Mutating a minibinder against HypA

The target is the hydrogenase maturation factor HypA from Desulfovibrionales.

Target sequence: MHELSIAESLIKIIGEEMAKHGLTKLHSFKIVYGQISAIVPEALETCFEMLTMNTPFAGAKMETQVMPMVVRCRQCGHEFSPSLEERVIMPCPKCTTELGHEIISGRELYIDNIEAE

Starting binder sequence: QRKRGNKFMLFKPSQLFVMLLLYADELLEVYGDDEEFEELLREYVEYFRELYAERGLDFDDFFSEEDIEEAFEEAREYIESLEELEERQ

Co-folded model of the target and the binder:
Amino acid sequence: MHELSIAESLIKIIGEEMAKHGLTKLHSFKIVYGQISAIVPEALETCFEMLTMNTPFAGAKMETQVMPMVVRCRQCGHEFSPSLEERVIMPCPKCTTELGHEIISGRELYIDNIEAE
Amino acid sequence: QRKRGNKFMLFKPSQLFVMLLLYADELLEVYGDDEEFEELLREYVEYFRELYAERGLDFDDFFSEEDIEEAFEEAREYIESLEELEERQ
Repeated sequence: MHELSIAESLIKIIGEEMAKHGLTKLHSFKIVYGQISAIVPEALETCFEMLTMNTPFAGAKMETQVMPMVVRCRQCGHEFSPSLEERVIMPCPKCTTELGHEIISGRELYIDNIEAE
Repeated sequence: QRKRGNKFMLFKPSQLFVMLLLYADELLEVYGDDEEFEELLREYVEYFRELYAERGLDFDDFFSEEDIEEAFEEAREYIESLEELEERQ
């Protein structure tokens, strides 16, 4: 999945939501993305700007919020945030179990809100 | 102005893909030869299986063949997008 395809989906979703409410001018929207979502926010913003040139979306502000990686230890249930380098071997600070943990947040990319008129 | 607070999921990479991304530079070096690229992906999955086995775990209890296939497709799409972006700059 690459930023251009994601930007196209973003434009489609925002356009559909605006049309539902009779809105024609997009002011801003917020993207929440995880540290490990494989997204480069600057590239996504560039793609959005390119695709929206000379459209009603032109000049809309993309706000971003990053979510840290959080895992749940398979052995003891402790939730912690390993470093990004520790996405395979993830030593639990409580019980030292290293593998089998579930990444419970920090993978997602989603639109949190849209401001339009 | 009107504010719409609906959450819309755009993308959620699989956990196995996130693990494979640790080796993105190596994967990029063999991009363009489909057989070599897929073989390298399989080598990394086998490495993960070894890491799990060394700790008394069965990797297949955590990741199914479907999970592996999904992660491979995600990796191909990601590396392809990096190559396309570099060529267009």

All structures and binding effects here are computed, not measured.

The starting binder is our first reference, and we begin with R55L/S81T. Its Arg55, in helix 2, forms a salt bridge with target Glu98 and rests on Leu99, while Ser81 in helix 3 grazes the target's N-terminus. The change seems to hurt predicted binding badly. The model finds no reliable placement for this variant. Leucine cannot form the salt bridge, a plausible cause, though S81T may contribute.

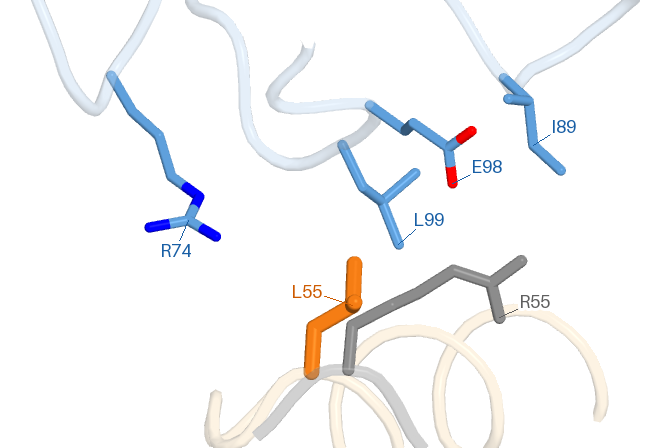
R55L near target Glu98 and Leu99, with the old side chain gray, the new one orange and target residues blue. These views use one predicted model apiece and draw its polar contacts as dashes; some don't hold up in repeat predictions, and the text doesn't count them.

F11Y/P13A alters the binder's strand and the following loop. Phe11 contacts target Met1, Ile6, Ile39 and Leu109, and Pro13 lies against target Ser37 and Arg107. Our model suggests that the pair enhances recognition, so this variant becomes the reference. Tyr11 meets target His2 and Leu109, and Ala13 adds a backbone hydrogen bond to target Arg107. Alanine has the amide hydrogen that proline lacks, which probably lets the strand pairing extend, but either mutation could be helping.

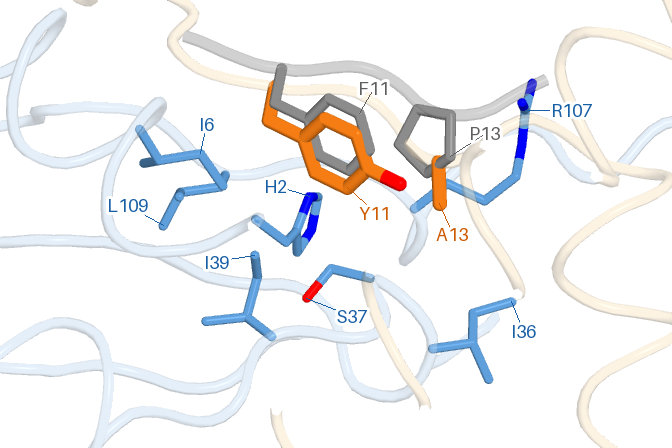
F11Y/P13A with target His2, Ser37, Arg107 and Leu109.

Y11F/K12G removes the new hydroxyl and the side chain of binder Lys12, which lies against target Arg107 and Glu108. Adding these mutations is expected to make binding weaker. Phe11 keeps the tyrosine's contacts and adds target Ile39, but Gly12 hardly reaches its neighbors. Glycine may both sacrifice packing and loosen the strand, and the missing hydroxyl could also matter.

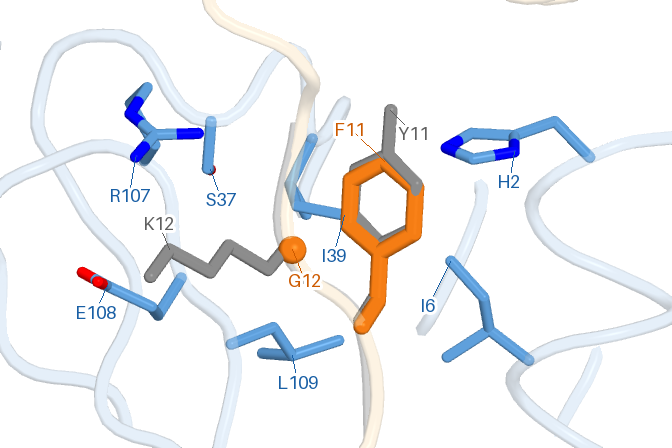
Y11F/K12G with target His2, Ile39, Arg107 and Glu108.

In L10F/F48L, the binder's Leu10 starts out between a target helix (Ile6, Ser9, Leu10) and strand (Leu109 to Ile111), and its Phe48 touches target Val88. Following these mutations, predicted binding is reduced. Phe10 additionally reaches target Ile13, and Leu48 still meets target Val88. An extra contact need not mean a better fit: the ring may crowd its groove, or the smaller Leu48 may cover less surface.

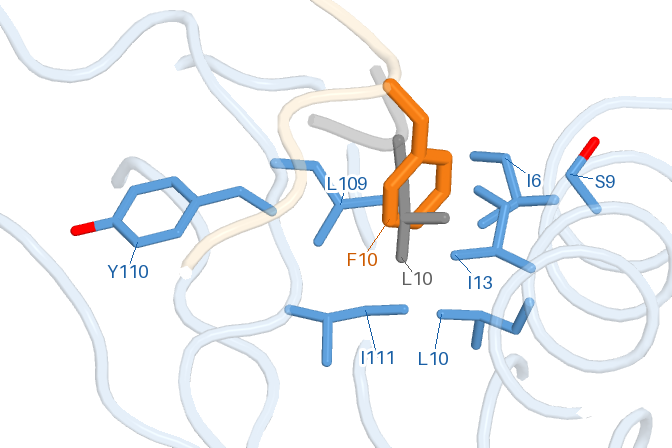
L10F among target Ile6, Ser9, Leu10, Ile13 and Ile111.

L51F/L85N replaces two helical binder leucines, which touch target Ile89 and Ala43 respectively. The change seems to hurt greatly in the model. Phe51 meets target Val88 instead, Asn85 has no lasting partner, and binder Gln15 loses a hydrogen bond to the backbone of target Ile103. Adding bulk at one hydrophobic contact and polarity at another may unsettle the helices.

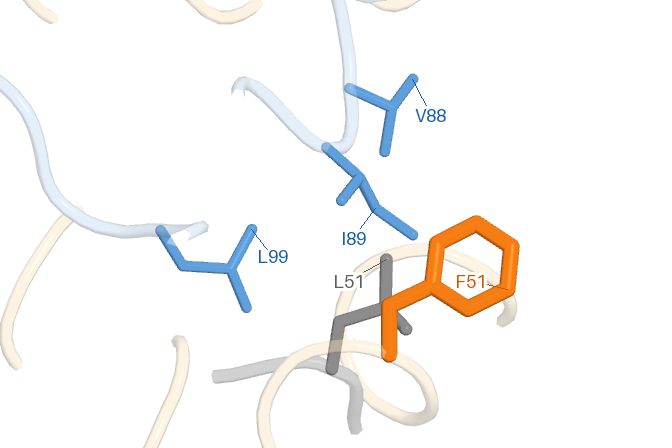
L51F with target Val88, Ile89 and Leu99.

A13Q/S14Y enlarges two binder loop residues. Ala13 touches target Ser37 and hydrogen-bonds to Arg107, which binder Ser14 only skims. Our model suggests that this severely hinders recognition. No dependable complex emerges, so we can only infer that the loop has little room for larger side chains.

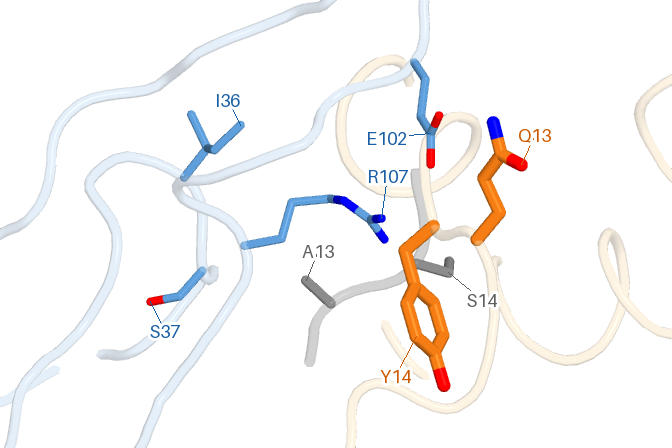
A13Q/S14Y overlaid on the reference pose, near target Ser37 and Arg107.

K3F/Y52L changes binder Lys3, at the fringe of target Ile114 and Glu115, and binder Tyr52, which covers target Leu99 and Gly100. These mutations should make predicted binding much weaker. The variant cannot be placed with confidence. Losing the aromatic ring from helix 2 is a reasonable suspect, although K3F is not ruled out.

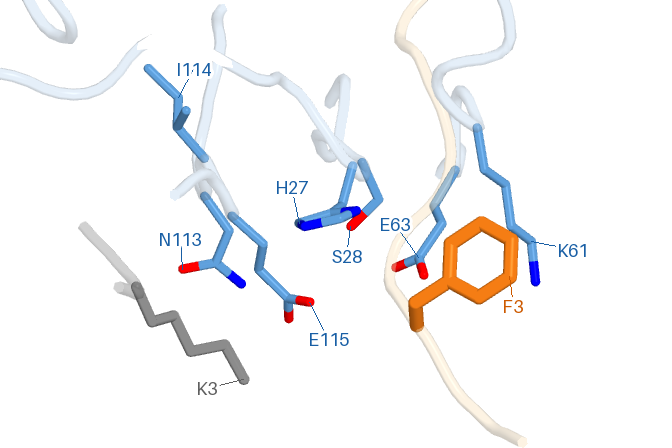
K3F overlaid on the reference pose, near target His27, Ile114 and Glu115.

R4E/L10Y reverses the charge of binder Arg4, loosely beside target Asn113 and Ile114, and puts tyrosine where binder Leu10 fills the helix-strand groove. Following this pair, computed binding is reduced. The binder shifts, neither new residue holds a contact, and its Lys7 and Phe8 leave target Tyr110 and Ile13. New contacts, including a salt bridge from binder Glu74 to target Arg107, do not compensate. As with L10F, a ring may be too large here.

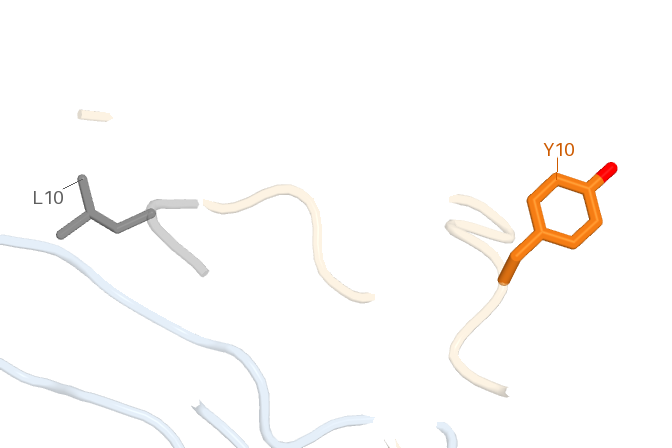
L10Y with the reference binder overlaid on the variant's pose and no target residue near enough to draw.

Y52D/F62Y acts on one patch, where binder Tyr52 meets target Leu99 and Gly100, and binder Phe62 meets target Arg74 and Gly100. The change seems very damaging to modelled binding. There is no trustworthy pose to inspect, but both mutations add polarity, and aspartate is probably a poor partner for a leucine.

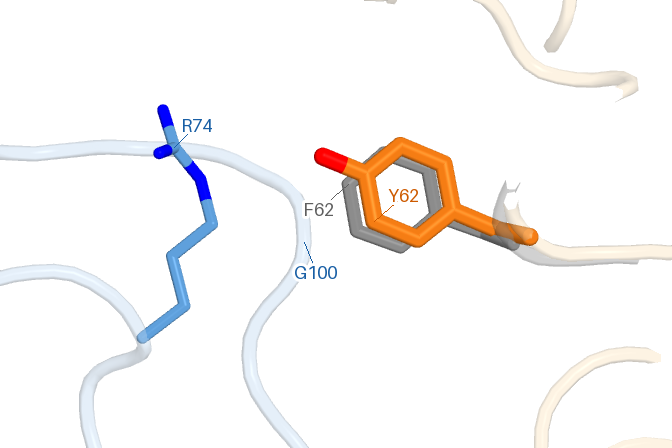
F62Y overlaid on the reference pose, beside target Arg74 and Gly100.

G5N/Y52V puts valine at that same tyrosine position and replaces binder Gly5, which brushes target Asp112 and Asn113. Our model suggests that recognition suffers greatly. Again the placement is uncertain. Leucine, aspartate and valine at position 52 all accompany large losses, each with a different second mutation, which suggests that hydrophobicity alone cannot replace the ring.

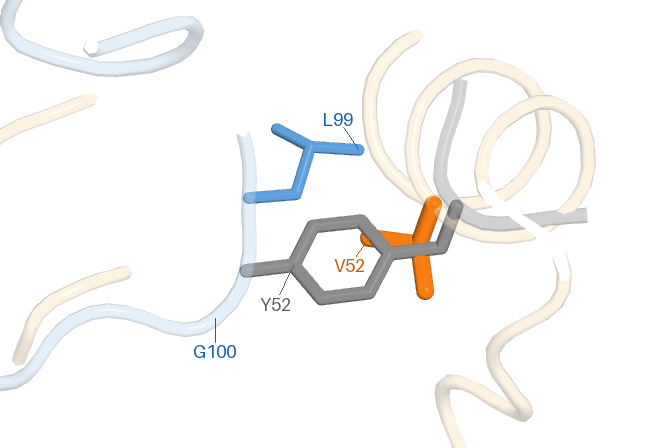
Y52V overlaid on the reference pose, beside target Leu99 and Gly100.

F8Y/L21Q adds polar groups to the binder's strand and first helix. Phe8 lies on target Ile13, Glu17 and Ile111, and Leu21 touches target Ala38. Adding the pair is predicted to make binding tighter, and it joins the reference. Both residues keep their packing, while Tyr8 hydrogen-bonds to target Glu17, and Gln21 to target Arg87 and the Ile36 backbone. Each appears to satisfy nearby polar groups, though their shares of the gain are unknown.

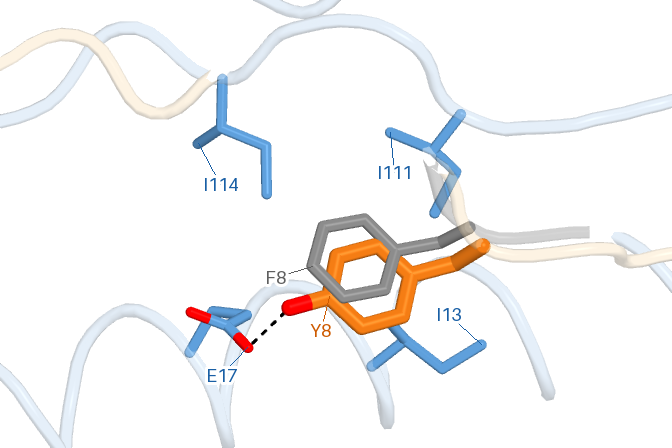
F8Y with target Ile13, Glu17 and Ile111.

A13P/E80V returns proline to the binder position that pairs with target Arg107, and changes binder Glu80, which has no stable target contact. Following these mutations, predicted binding is reduced. Val80 also stays clear of the target, while Pro13 loses the hydrogen bond between the two backbones. That makes proline the likelier cause.

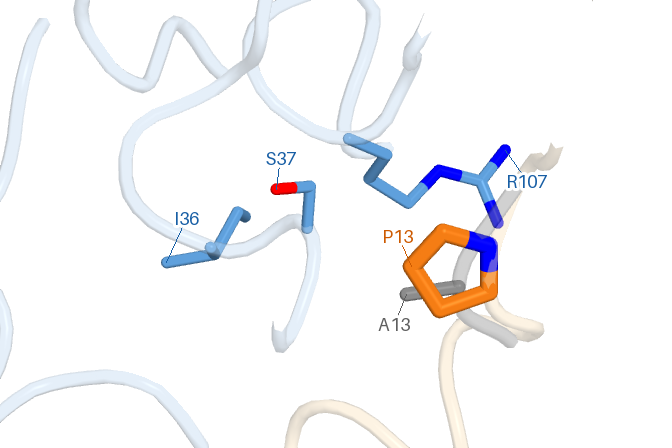
A13P with target Ile36, Ser37 and Arg107.

Y11F/A13P restores both starting residues. In the reference, binder Tyr11 contacts target His2, Ile6, Ile39 and Leu109, and Ala13 pairs with target Arg107. The change seems to hurt computed binding sharply. That backbone pairing disappears again, Phe11 loses target Ile39, and binder Gln21 loses its bond to target Ile36. The drop exceeds that of A13P/E80V, suggesting that Tyr11 has value of its own.

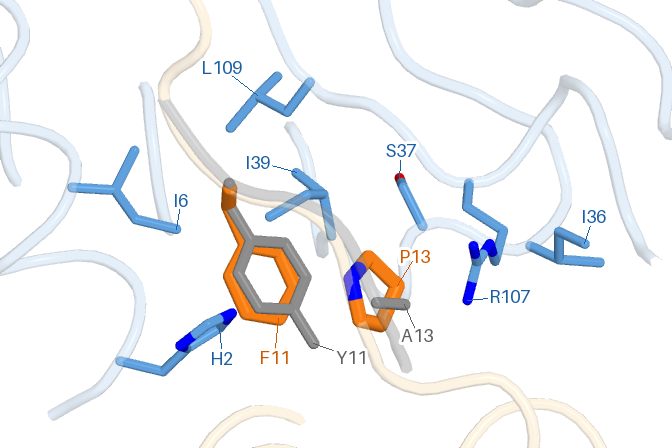
Y11F/A13P with target His2, Ile6, Ile39 and Arg107.

Next comes K12E/Q15P. Binder Lys12 now forms a salt bridge with target Glu108 but sits near the positive Arg107. Gln15, at the start of binder helix 1, touches target Ile103 and hydrogen-bonds to the His101 backbone. Our model suggests that the pair enhances recognition, making this the reference. Glu12 forms a salt bridge with target Arg107, and Pro15 rests against that same arginine. Turning repulsion into attraction is a likely reason, and proline may also help, since it often suits a helix's first turn.

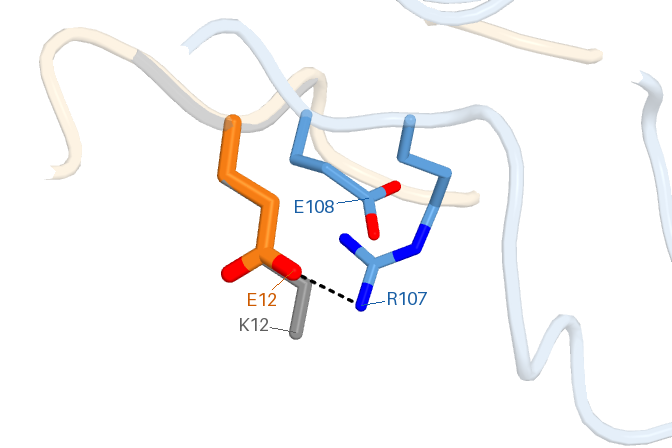
K12E with target Arg107 and Glu108.

K3N/E77D changes binder Lys3, marginally in contact with target Ile114, and shortens binder Glu77, which hydrogen-bonds to target His2. These mutations should leave predicted binding about the same, so the reference stays. Asn3 remains peripheral, and Asp77 touches the histidine without the hydrogen bond, which therefore appears dispensable.

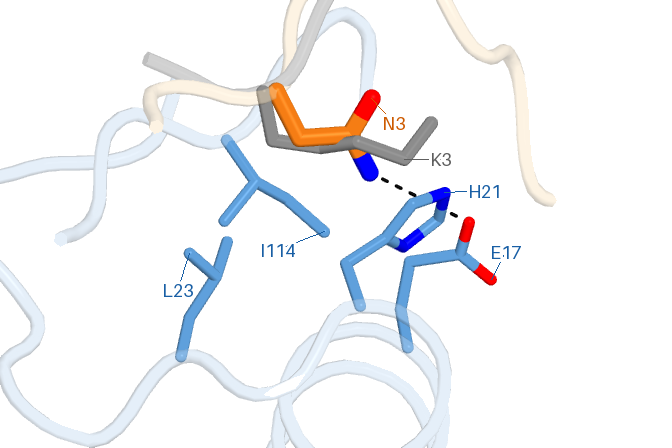
K3N with target His21, Leu23 and Ile114.

P15K/Q21L replaces the binder proline beside target Arg107 and the glutamine bonded to target Ile36 and Arg87. Following the pair, modelled binding is reduced. Lys15 brings positive charge close to target Arg107, while Leu21 touches target Ile36, Ser37 and Ala38 but gives up the hydrogen bonds. Either effect could account for the loss.

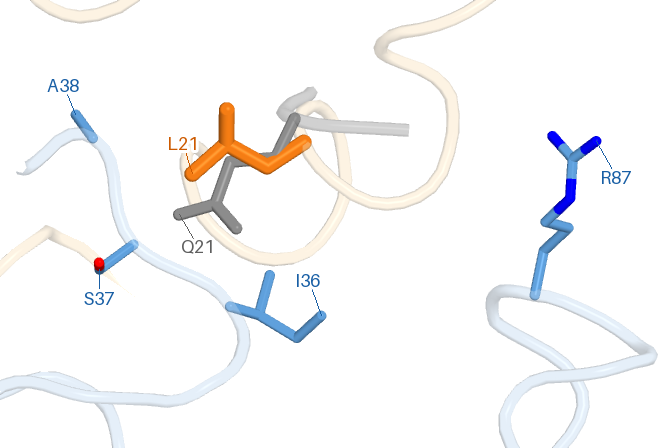
Q21L with target Ile36, Ser37, Ala38 and Arg87.

V18I/F62N alters binder Val18, nestled among target Ile36, Arg87, Ile103 and Arg107, and binder Phe62, on target Arg74 and Gly100. The change seems to hurt in the prediction. Ile18 keeps the same neighbors, but Asn62 no longer holds the target, and binder Gln21 loses its packing against target Ile36. The missing ring is the simplest explanation, although crowding by isoleucine remains possible.

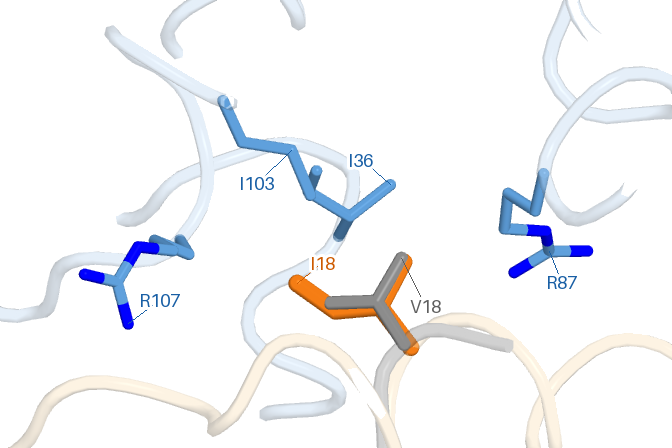
V18I among target Ile36, Arg87, Ile103 and Arg107.

G5K/S14W enlarges two lightly engaged binder residues, Gly5 near target Asp112 and Asn113, and Ser14 near target Arg107. Our model suggests that this hinders recognition. The new side chains make equally faint contacts, so these do not explain the result.

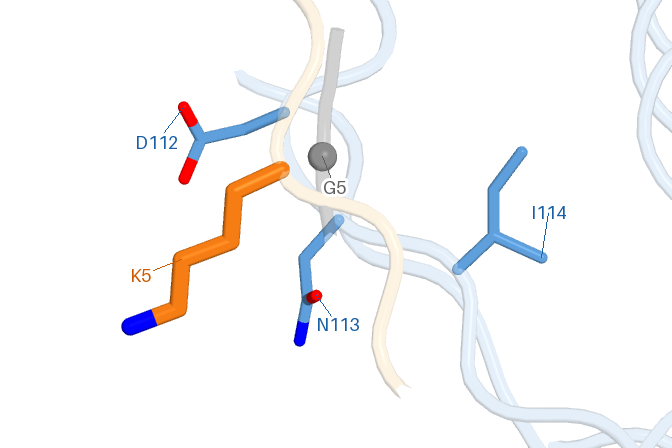
G5K with target Asp112, Asn113 and Ile114.

R2P/K3N changes the binder's N-terminal tail, which only skims the target from Ile114 to Ala116. Adding the pair is expected to make little difference to binding, and it is not kept. Pro2 and Asn3 remain at the margin, consistent with a minor role for these side chains.

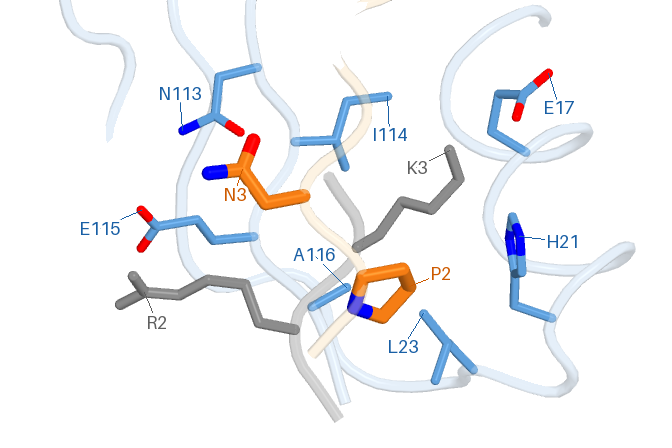
R2P/K3N with target Asn113, Ile114, Glu115 and Ala116.

The best design overall carries F8Y/F11Y/K12E/P13A/Q15P/L21Q. It is predicted to bind far better than the start, with a confidently modelled interface.

Final binder sequence: QRKRGNKYMLYEASPLFVMLQLYADELLEVYGDDEEFEELLREYVEYFRELYAERGLDFDDFFSEEDIEEAFEEAREYIESLEELEERQ

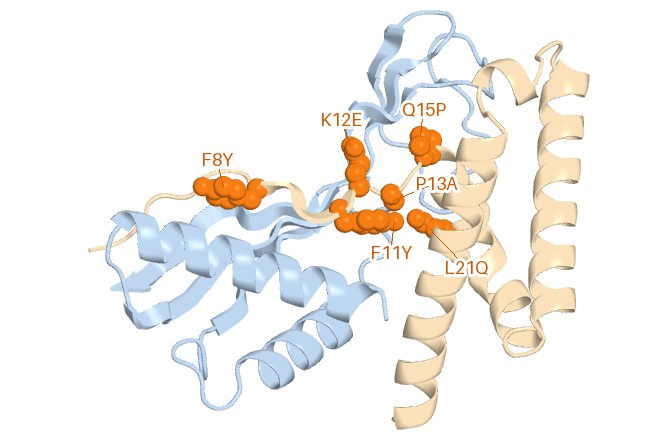
The final complex, with the target pale blue, the binder pale orange and side chains that differ from the start as orange spheres.

The predictions favor a binder whose residues 8 to 13 pair with the target backbone from Ile111 to Arg107. Because mutations come in pairs, individual preferences are inferences. Along this binder stretch they point to tyrosine at 8 to reach target Glu17, leucine rather than a ring at 10, tyrosine at 11, glutamate at 12 facing target Arg107, and a small residue with a free backbone NH at 13.

In the binder's first helix, the model favors Pro15, a compact Val18, and Gln21 for hydrogen bonds to target Ile36 and Arg87. Further along, it favors keeping binder Phe48 and Leu51 against target Val88 and Ile89, rings at binder positions 52 and 62 over target Leu99 and Gly100, and binder Arg55 opposite target Glu98. Binder positions 2, 3 and 77 tolerate some change. The predictions argue against positive charge near target Arg107 and, in the binder, against glycine at 12, proline at 13, bulk at 13 and 14, and smaller residues at 52 or 62.